The binder covered a patch of a BolA family transcriptional regulator from Alphaproteobacteria made up of a helix, the loop leading into it and a neighbouring strand. The helix offered a mix of oily and polar side chains, while the loop and strand offered backbone groups for hydrogen bonding.

Target sequence: MCDGADIMVSIIKIDNKLRSAFHPDYLEVSDDSLAHKGHLNYKQGTVTHIKIKIKSSSFKDKTKISMHQLIYKTLAEEIKMGLHAISIEADE

The starting design, an 88-residue minibinder: GYLVLAEFILNGPVIIIRRNLKTGRLEVAIRGPGSPYPEKFTERDIKDLLRQLKEIEKKDPNKIFEDEYGREISVKKAIKLVELVLNQ

This is the structural model for those sequences.
Amino acid sequence: MCDGADIMVSIIKIDNKLRSAFHPDYLEVSDDSLAHKGHLNYKQGTVTHIKIKIKSSSFKDKTKISMHQLIYKTLAEEIKMGLHAISIEADE
Amino acid sequence: GYLVLAEFILNGPVIIIRRNLKTGRLEVAIRGPGSPYPEKFTERDIKDLLRQLKEIEKKDPNKIFEDEYGREISVKKAIKLVELVLNQ
């Protein structure tokens, strides 16, 4: 039987993907979707808006553009599934 | 605050070119789509932006970027604004 959680955006899956990709010294992923209830891109029952605070040595010598682009690339599947607003605080 | 001169989406994040009204100086900042929390670029970040924009222009001299509302800016205009920030 397929696990329905695998077809929806979830904070736990995003956290796991970011840890696997960047091995961070610090990671906090917050679901910010309810603060945007009623806005155009809000979807009830899934995560659409998140805030990421991440510190990782994998960002050493990377520009802010590069750090943002890498995070978006890592979360490409979730963005296709409805994640559309991502606030990022990224440090090395 | 700020006077926003341009915003555009660059392969995910939103790039903002703005005048800081307290200092009178031009700045570049970055935020995620839908985020209210832009982060100011260092000079190294601005130079990397210029490098990426020039690479895009080389491949497509007529490239058009959009902001989150569908308003357009050409890659050539984006380059001119970023150069203005670096040369101020």
């Amino acid at each position: 039987m397929c696990d329905g959680a695998d077809i929806m955006v979830s904070i736990i899956k995003i956290d796991n993907k970011l840890r696997s990709a960047f091995h961070p010294d610090y990671l906090e992923v917050s679901d910010d979707s309810l603060a945007h209830k009623g806005h155009l891109n809000y979807k009830q029952g899934t995560v659409t808006h998140i805030k990421i605070k991440i510190k990782s040595s994998s960002f050493k010598d990377k520009t802010k553009i590069s750090m943002h682009q890498l995070i978006y690339k890592t979360l490409a599947e979730e963005i296709k599934m409805g994640l559309h607003a991502i606030s990022i605080e990224a440090d090395e | 605050g700020y006077l926003v001169l341009a915003e555009f989406i660059l392969n995910g994040p939103v790039i903002i070119i703005r005048r800081n009204l307290k200092t009178g100086r031009l700045e570049v900042a970055i935020r995620g789509p839908g985020s209210p929390y832009p982060e100011k670029f260092t000079e190294r970040d601005i130079k990397d932006l210029l490098r990426q924009l020039k690479e895009i222009e080389k491949k497509d001299p007529n490239k058009i970027f959009e902001d989150e509302y569908g308003r357009e800016i050409s890659v050539k205009k984006a380059i001119k604004l970023v150069e203005l920030v670096l040369n101020q």

All structures and outcomes here were computed, and none was tested in the lab. Each variant was made from the running best, which at first was the starting design. Swaps always refer to binder positions.

## Variant 1: positions 33 and 83

The first variant swapped P to R at position 33 and E to K at position 83. The binder's loop residue P33 had rested on target Y72 and shared a backbone-to-backbone hydrogen bond with target I86. E83, in the binder's second helix, had no lasting target contact.

Predicted affinity rose, and this became the running best. R33 kept both contacts and added a backbone hydrogen bond to target Y72, against which binder P13 now also packed. Position 83 stayed out of contact, so arginine seemed the likelier contributor, though neither swap was tried alone.

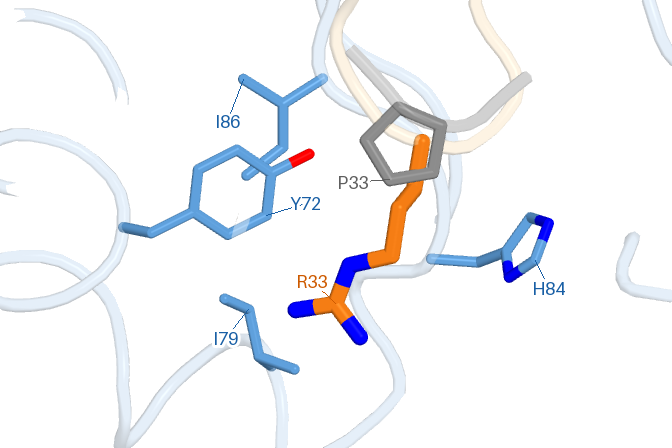
P to R at position 33, with the old side chain in gray, the new one in orange, and target Y72, I79, H84 and I86 in blue. Here and below, any dashes link polar atoms that lie close in one sampled model; the text counts only contacts that most of the models share.

## Variant 2: position 35

Swapping S to L at position 35 replaced a loop serine that touched target S87 and hydrogen-bonded to it.

With this swap, the target was predicted to be held more weakly, so serine stayed. Leucine spread across target A85, I86 and S87, but it had no hydroxyl to offer, and the backbone bond between binder R33 and target I86 disappeared too. The broader packing probably could not repay two lost hydrogen bonds.

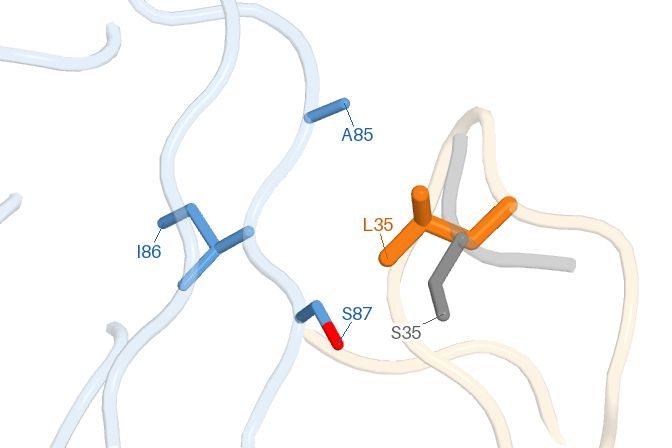
S to L at position 35, beside target A85, I86 and S87.

## Variant 3: positions 12 and 41

Two loop swaps came together: G to P at position 12 and F to Y at position 41. The glycine had grazed target Y72, and the phenylalanine had lain against target K64 and I65.

What the pair produced was far weaker predicted binding, and it was dropped. The binder could not be placed reliably, so there were no new contacts to read. Proline may have strained its loop, or tyrosine's hydroxyl may have been unwelcome in an oily spot.

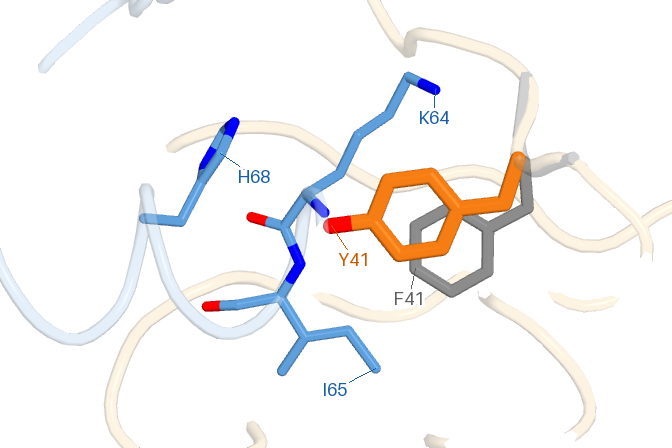
F to Y at position 41, laid onto the earlier design's pose, with target K64, I65 and H68.

## Variant 4: positions 12 and 30

Next came G to S at position 12, near target Y72, and I to V at position 30. The isoleucine, on the binder's third strand, had touched target K64, I65 and H68.

Computed affinity fell far below that of the running best. Serine packed against target Y72, but the shorter valine no longer reached I65, and binder L10, N11 and P13 all lost contact with target Q69. A disturbed loop, a gap in the hydrophobic packing, or both could have been responsible.

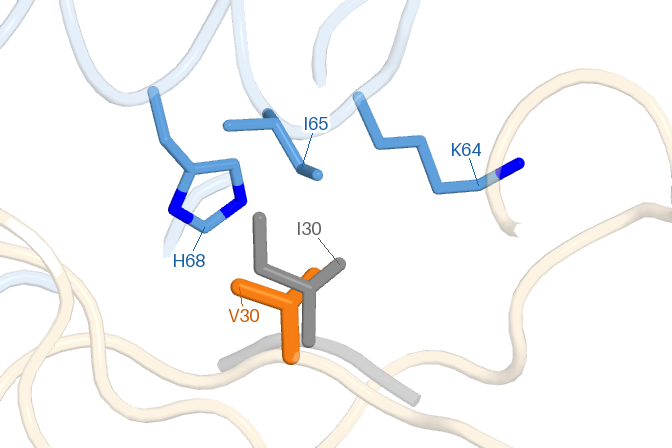
I to V at position 30, with target K64, I65 and H68.

## Variant 5: position 41

A single swap, F to L at position 41, replaced the aromatic ring lying against target K64 and I65.

The target was now expected to be held more tightly, and the swap joined the running best. Leucine kept both partners, and binder E39 gained a salt bridge with target K64. Some packing went: binder P13, I30 and R44 left target Y72, K64 and T63, respectively. The smaller side chain may have let the lysine settle beside the glutamate while still covering target I65.

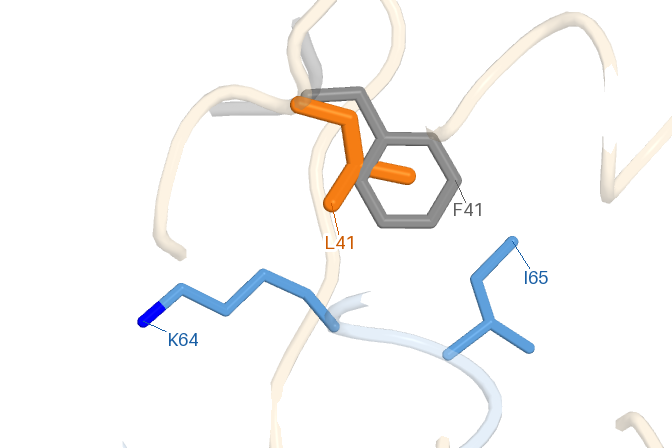
F to L at position 41, next to target K64 and I65.

## Variant 6: position 32

This variant swapped G to M at position 32, where a loop glycine had only brushed target H68, Y72 and I86.

The result was much weaker modelled binding, and glycine stayed. Methionine packed against all three and target I88, and binder R33 gained a hydrogen bond to target Y72. However, R33 lost its backbone bond to target I86, and binder S35 came away from target S87. The added bulk probably pried the loop off the target's strand.

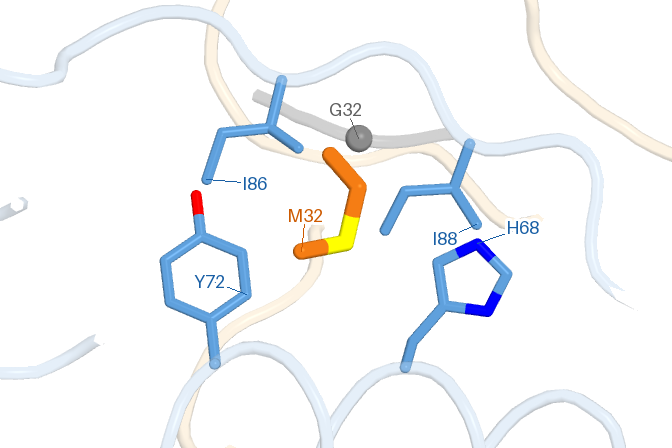
G to M at position 32, among target H68, Y72, I86 and I88.

## Variant 7: positions 10 and 48

The swaps were L to G at position 10 and D to F at position 48. The loop leucine's backbone had hydrogen-bonded to target Q69. The aspartate, in the binder's first helix, had touched and hydrogen-bonded to target T63.

For this variant, predicted affinity dropped steeply, and neither swap was kept. Phenylalanine reached target T63 and I65, but both hydrogen bonds were gone. Binder P13 and L41 also slipped off target Q69 and K64, and binder R44 lost its bond to the backbone of target K62. A floppier loop and a missing polar partner for T63 were both plausible causes.

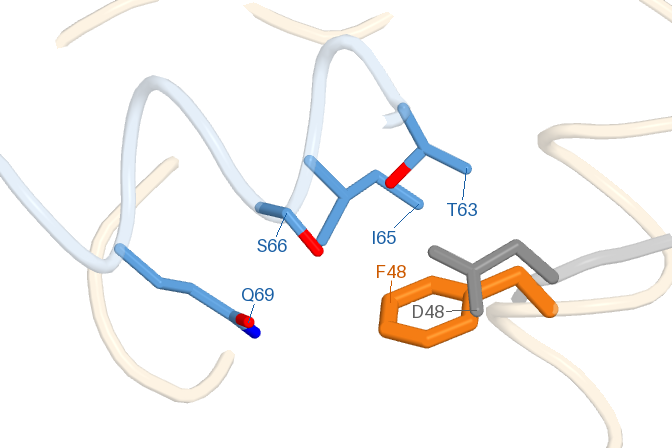
D to F at position 48, with target T63, I65, S66 and Q69.

## Variant 8: position 37

Swapping Y to V at position 37 shortened a loop residue that had skimmed target K51 and S87.

The target was predicted to be held about as tightly as before, and the running best stood. Valine made no lasting contact, suggesting that the tyrosine's glancing touch had been worth little.

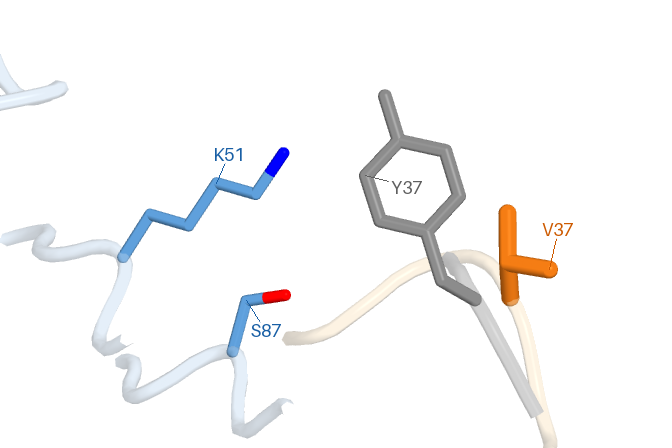
Y to V at position 37, with target K51 and S87.

## Variant 9: positions 44 and 49

The binder's first helix took two swaps, R to H at position 44 and L to I at position 49. Arginine had hydrogen-bonded to the backbone of target D61 and K62, and leucine had leaned on target I65.

What they produced was essentially unaltered predicted binding, and neither was carried forward. Histidine traded those bonds for packing against target T63, while isoleucine still met I65. Both positions seemed tolerant, although opposing effects could have cancelled.

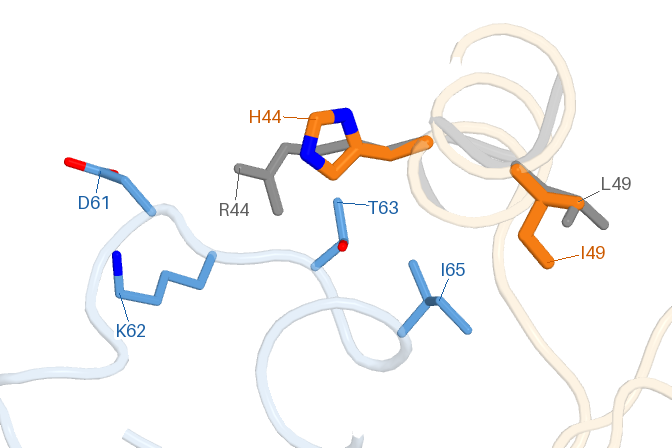
R to H at position 44 and L to I at position 49, with target D61, K62, T63 and I65.

## Variant 10: positions 33 and 44

Here R to V at position 33 came with R to M at position 44. The first arginine had engaged target Y72 and I86, and the second the backbone of target D61 and K62.

Modelled affinity fell relative to the running best. Valine preserved the same kinds of contact at position 33, while methionine lost the hydrogen bonds and only grazed target T63. The visible loss was at position 44, but this pair alone could not show which swap carried the cost.

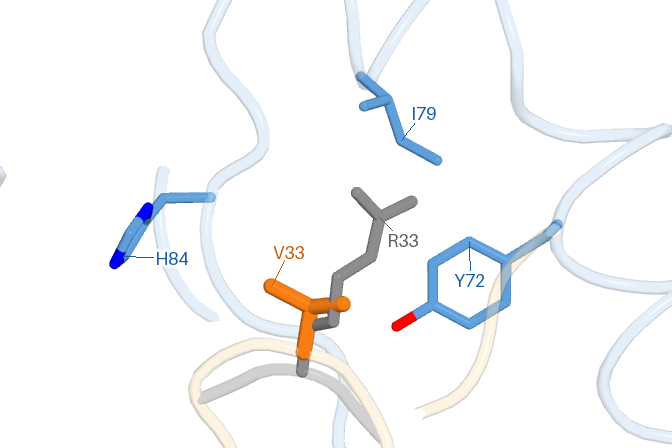
R to V at position 33, with target Y72, I79 and H84.

## Variant 11: positions 33 and 41

Swapping R to P at position 33 and L to F at position 41 restored two starting residues. Arginine had contacted target Y72 and I86, and leucine target K64 and I65.

With both reversals, the predicted hold on the target was far weaker, so R33 and L41 stayed. The backbone bond to target Y72 vanished, as did binder E39's salt bridge to target K64, although binder D45 paired with that lysine instead and some packing returned. Only K83 separated this variant from the start, so it could not by itself explain the earlier gains.

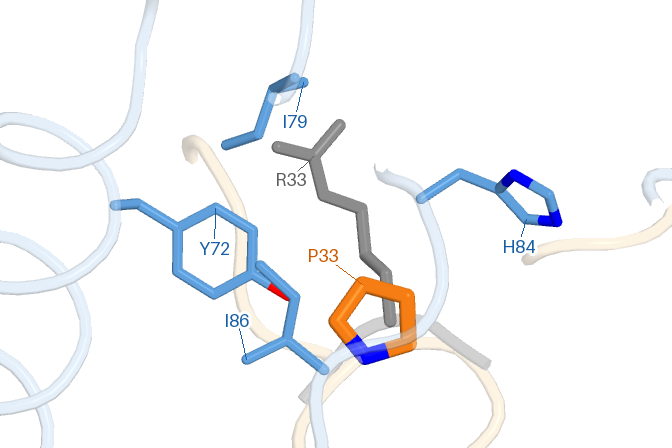
R to P at position 33, with target Y72, I79, H84 and I86.

## Variant 12: position 44

R to M at position 44 now came alone, removing the side chain that bonded to the backbone of target D61 and K62.

It left computed binding about the same and was not adopted. Methionine again just brushed target T63. The arginine's bonds apparently added little, perhaps because water could replace them. That pointed to valine at position 33 as the likely cost in variant 10, for reasons the contacts did not reveal.

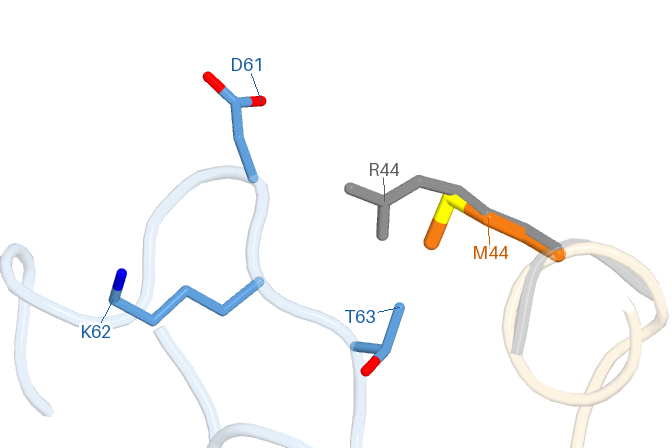
R to M at position 44, with target D61, K62 and T63.

## Variant 13: positions 31 and 32

This variant combined R to K at position 31 with G to E at position 32. The arginine, on the binder's third strand, had lightly touched target H68, and the glycine had skimmed target H68, Y72 and I86.

Predicted affinity fell sharply, and the pair was discarded. Lysine made no lasting contact. Glutamate lay along target I86, S87 and I88 and bonded to the backbone of I88, yet binder R33 lost its bond to target I86, and binder S35 left target S87. Methionine at position 32 had brought the same losses, suggesting there was little room for a side chain there.

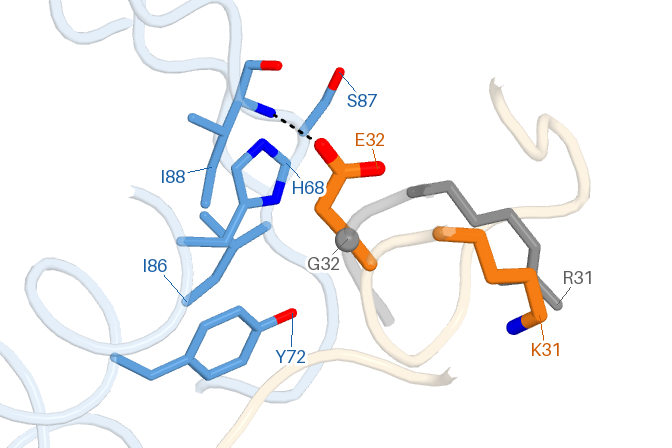
G to E at position 32 and R to K at position 31, with target H68, Y72, I86, S87 and I88.

## Variant 14: positions 31 and 37

R to G at position 31 was paired with Y to N at position 37. Both old residues had made only glancing contacts, arginine with target H68 and tyrosine with target K51 and S87.

The target was expected to be held more weakly, and the running best remained. Glycine still grazed target H68, and asparagine had no steady partner. Elsewhere, binder S35 and R44 lost hydrogen bonds to target S87 and K62. Since position 37 had tolerated valine, a strand loosened by glycine was a reasonable suspect, though asparagine could not be cleared.

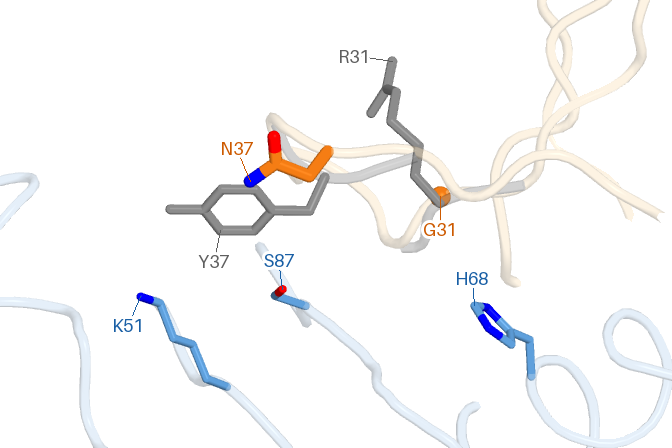
Y to N at position 37 and R to G at position 31, with target K51, H68 and S87.

## Variant 15: positions 31 and 48

The swaps were R to Y at position 31, at the edge of target H68, and D to Q at position 48, where aspartate had hydrogen-bonded to target T63.

Together they produced far weaker predicted binding and were set aside. Tyrosine scarcely reached target H68, glutamine touched T63 without bonding to it, and binder R33 stopped packing against target Y72. Both variants that replaced D48 lost its hydrogen bond, hinting that a short carboxylate suited this spot, but each included a second swap.

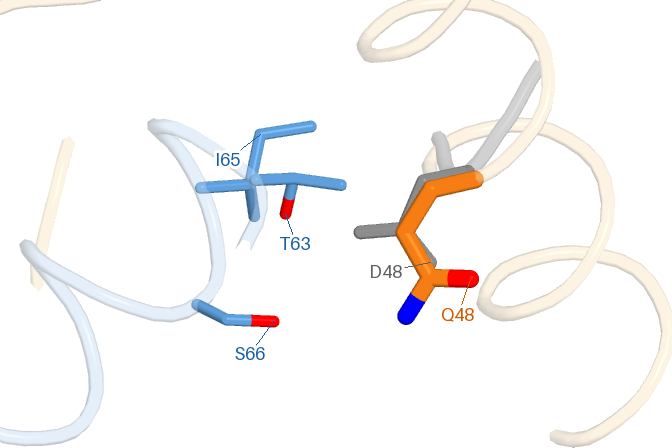
D to Q at position 48, with target T63, I65 and S66.

## Variant 16: position 13

Swapping P to N at position 13 replaced a loop proline that sat against target H68 and Q69.

Computed affinity fell a long way, so proline stayed. No trustworthy arrangement of the complex emerged. The proline ring may have supplied both a nonpolar surface and a fixed loop shape, which the polar, more flexible asparagine could not match.

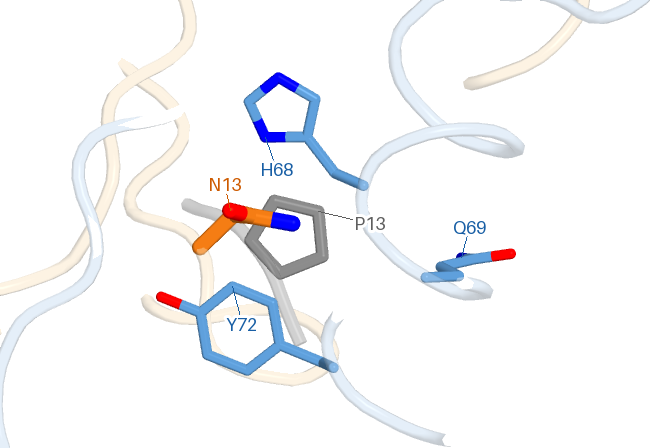
P to N at position 13, with target H68, Q69 and Y72.

## What this target wanted

The best design overall was variant 5, carrying P to R at position 33, F to L at position 41 and E to K at position 83. It was predicted to bind far better than the start, with a confidently modelled interface.

Final sequence: GYLVLAEFILNGPVIIIRRNLKTGRLEVAIRGRGSPYPEKLTERDIKDLLRQLKEIEKKDPNKIFEDEYGREISVKKAIKLVKLVLNQ

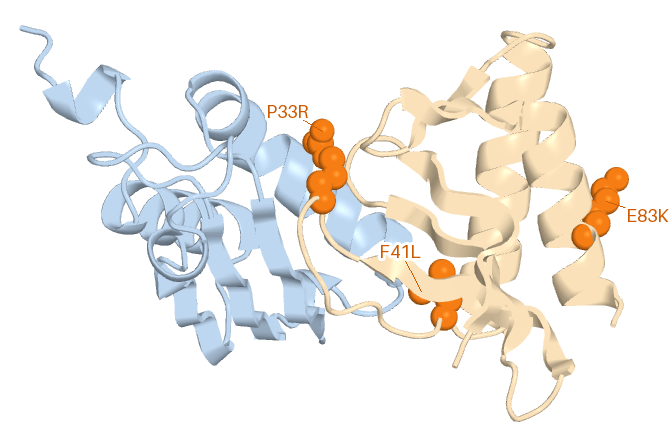
The final complex, with the target in pale blue, the binder in pale orange and the side chains that differ from the start as orange spheres.

On the target's helix, the predictions favored nonpolar cover for I65 from binder I30, L41 and L49, with leucine preferred to phenylalanine at position 41. Polar partners ringed that patch: binder E39 and D45 at target K64, binder D48 at target T63, and binder Q52 at target Q69. Proline at position 13 was favored against target H68 and Q69. Keeping binder G12, I30, R31 and D48 also looked safer, though that evidence came only from paired swaps.

Along the target's strand, the predictions favored a close-fitting binder loop, with glycine at position 32, arginine at position 33 engaging target Y72 and I86, and serine at position 35 bonding to target S87. Binder positions 37 and 44 tolerated the single swaps tried. The main thing to avoid was bulk at positions 32 and 35, where larger side chains touched more of the target but broke hydrogen bonds to its strand, and predicted binding weakened.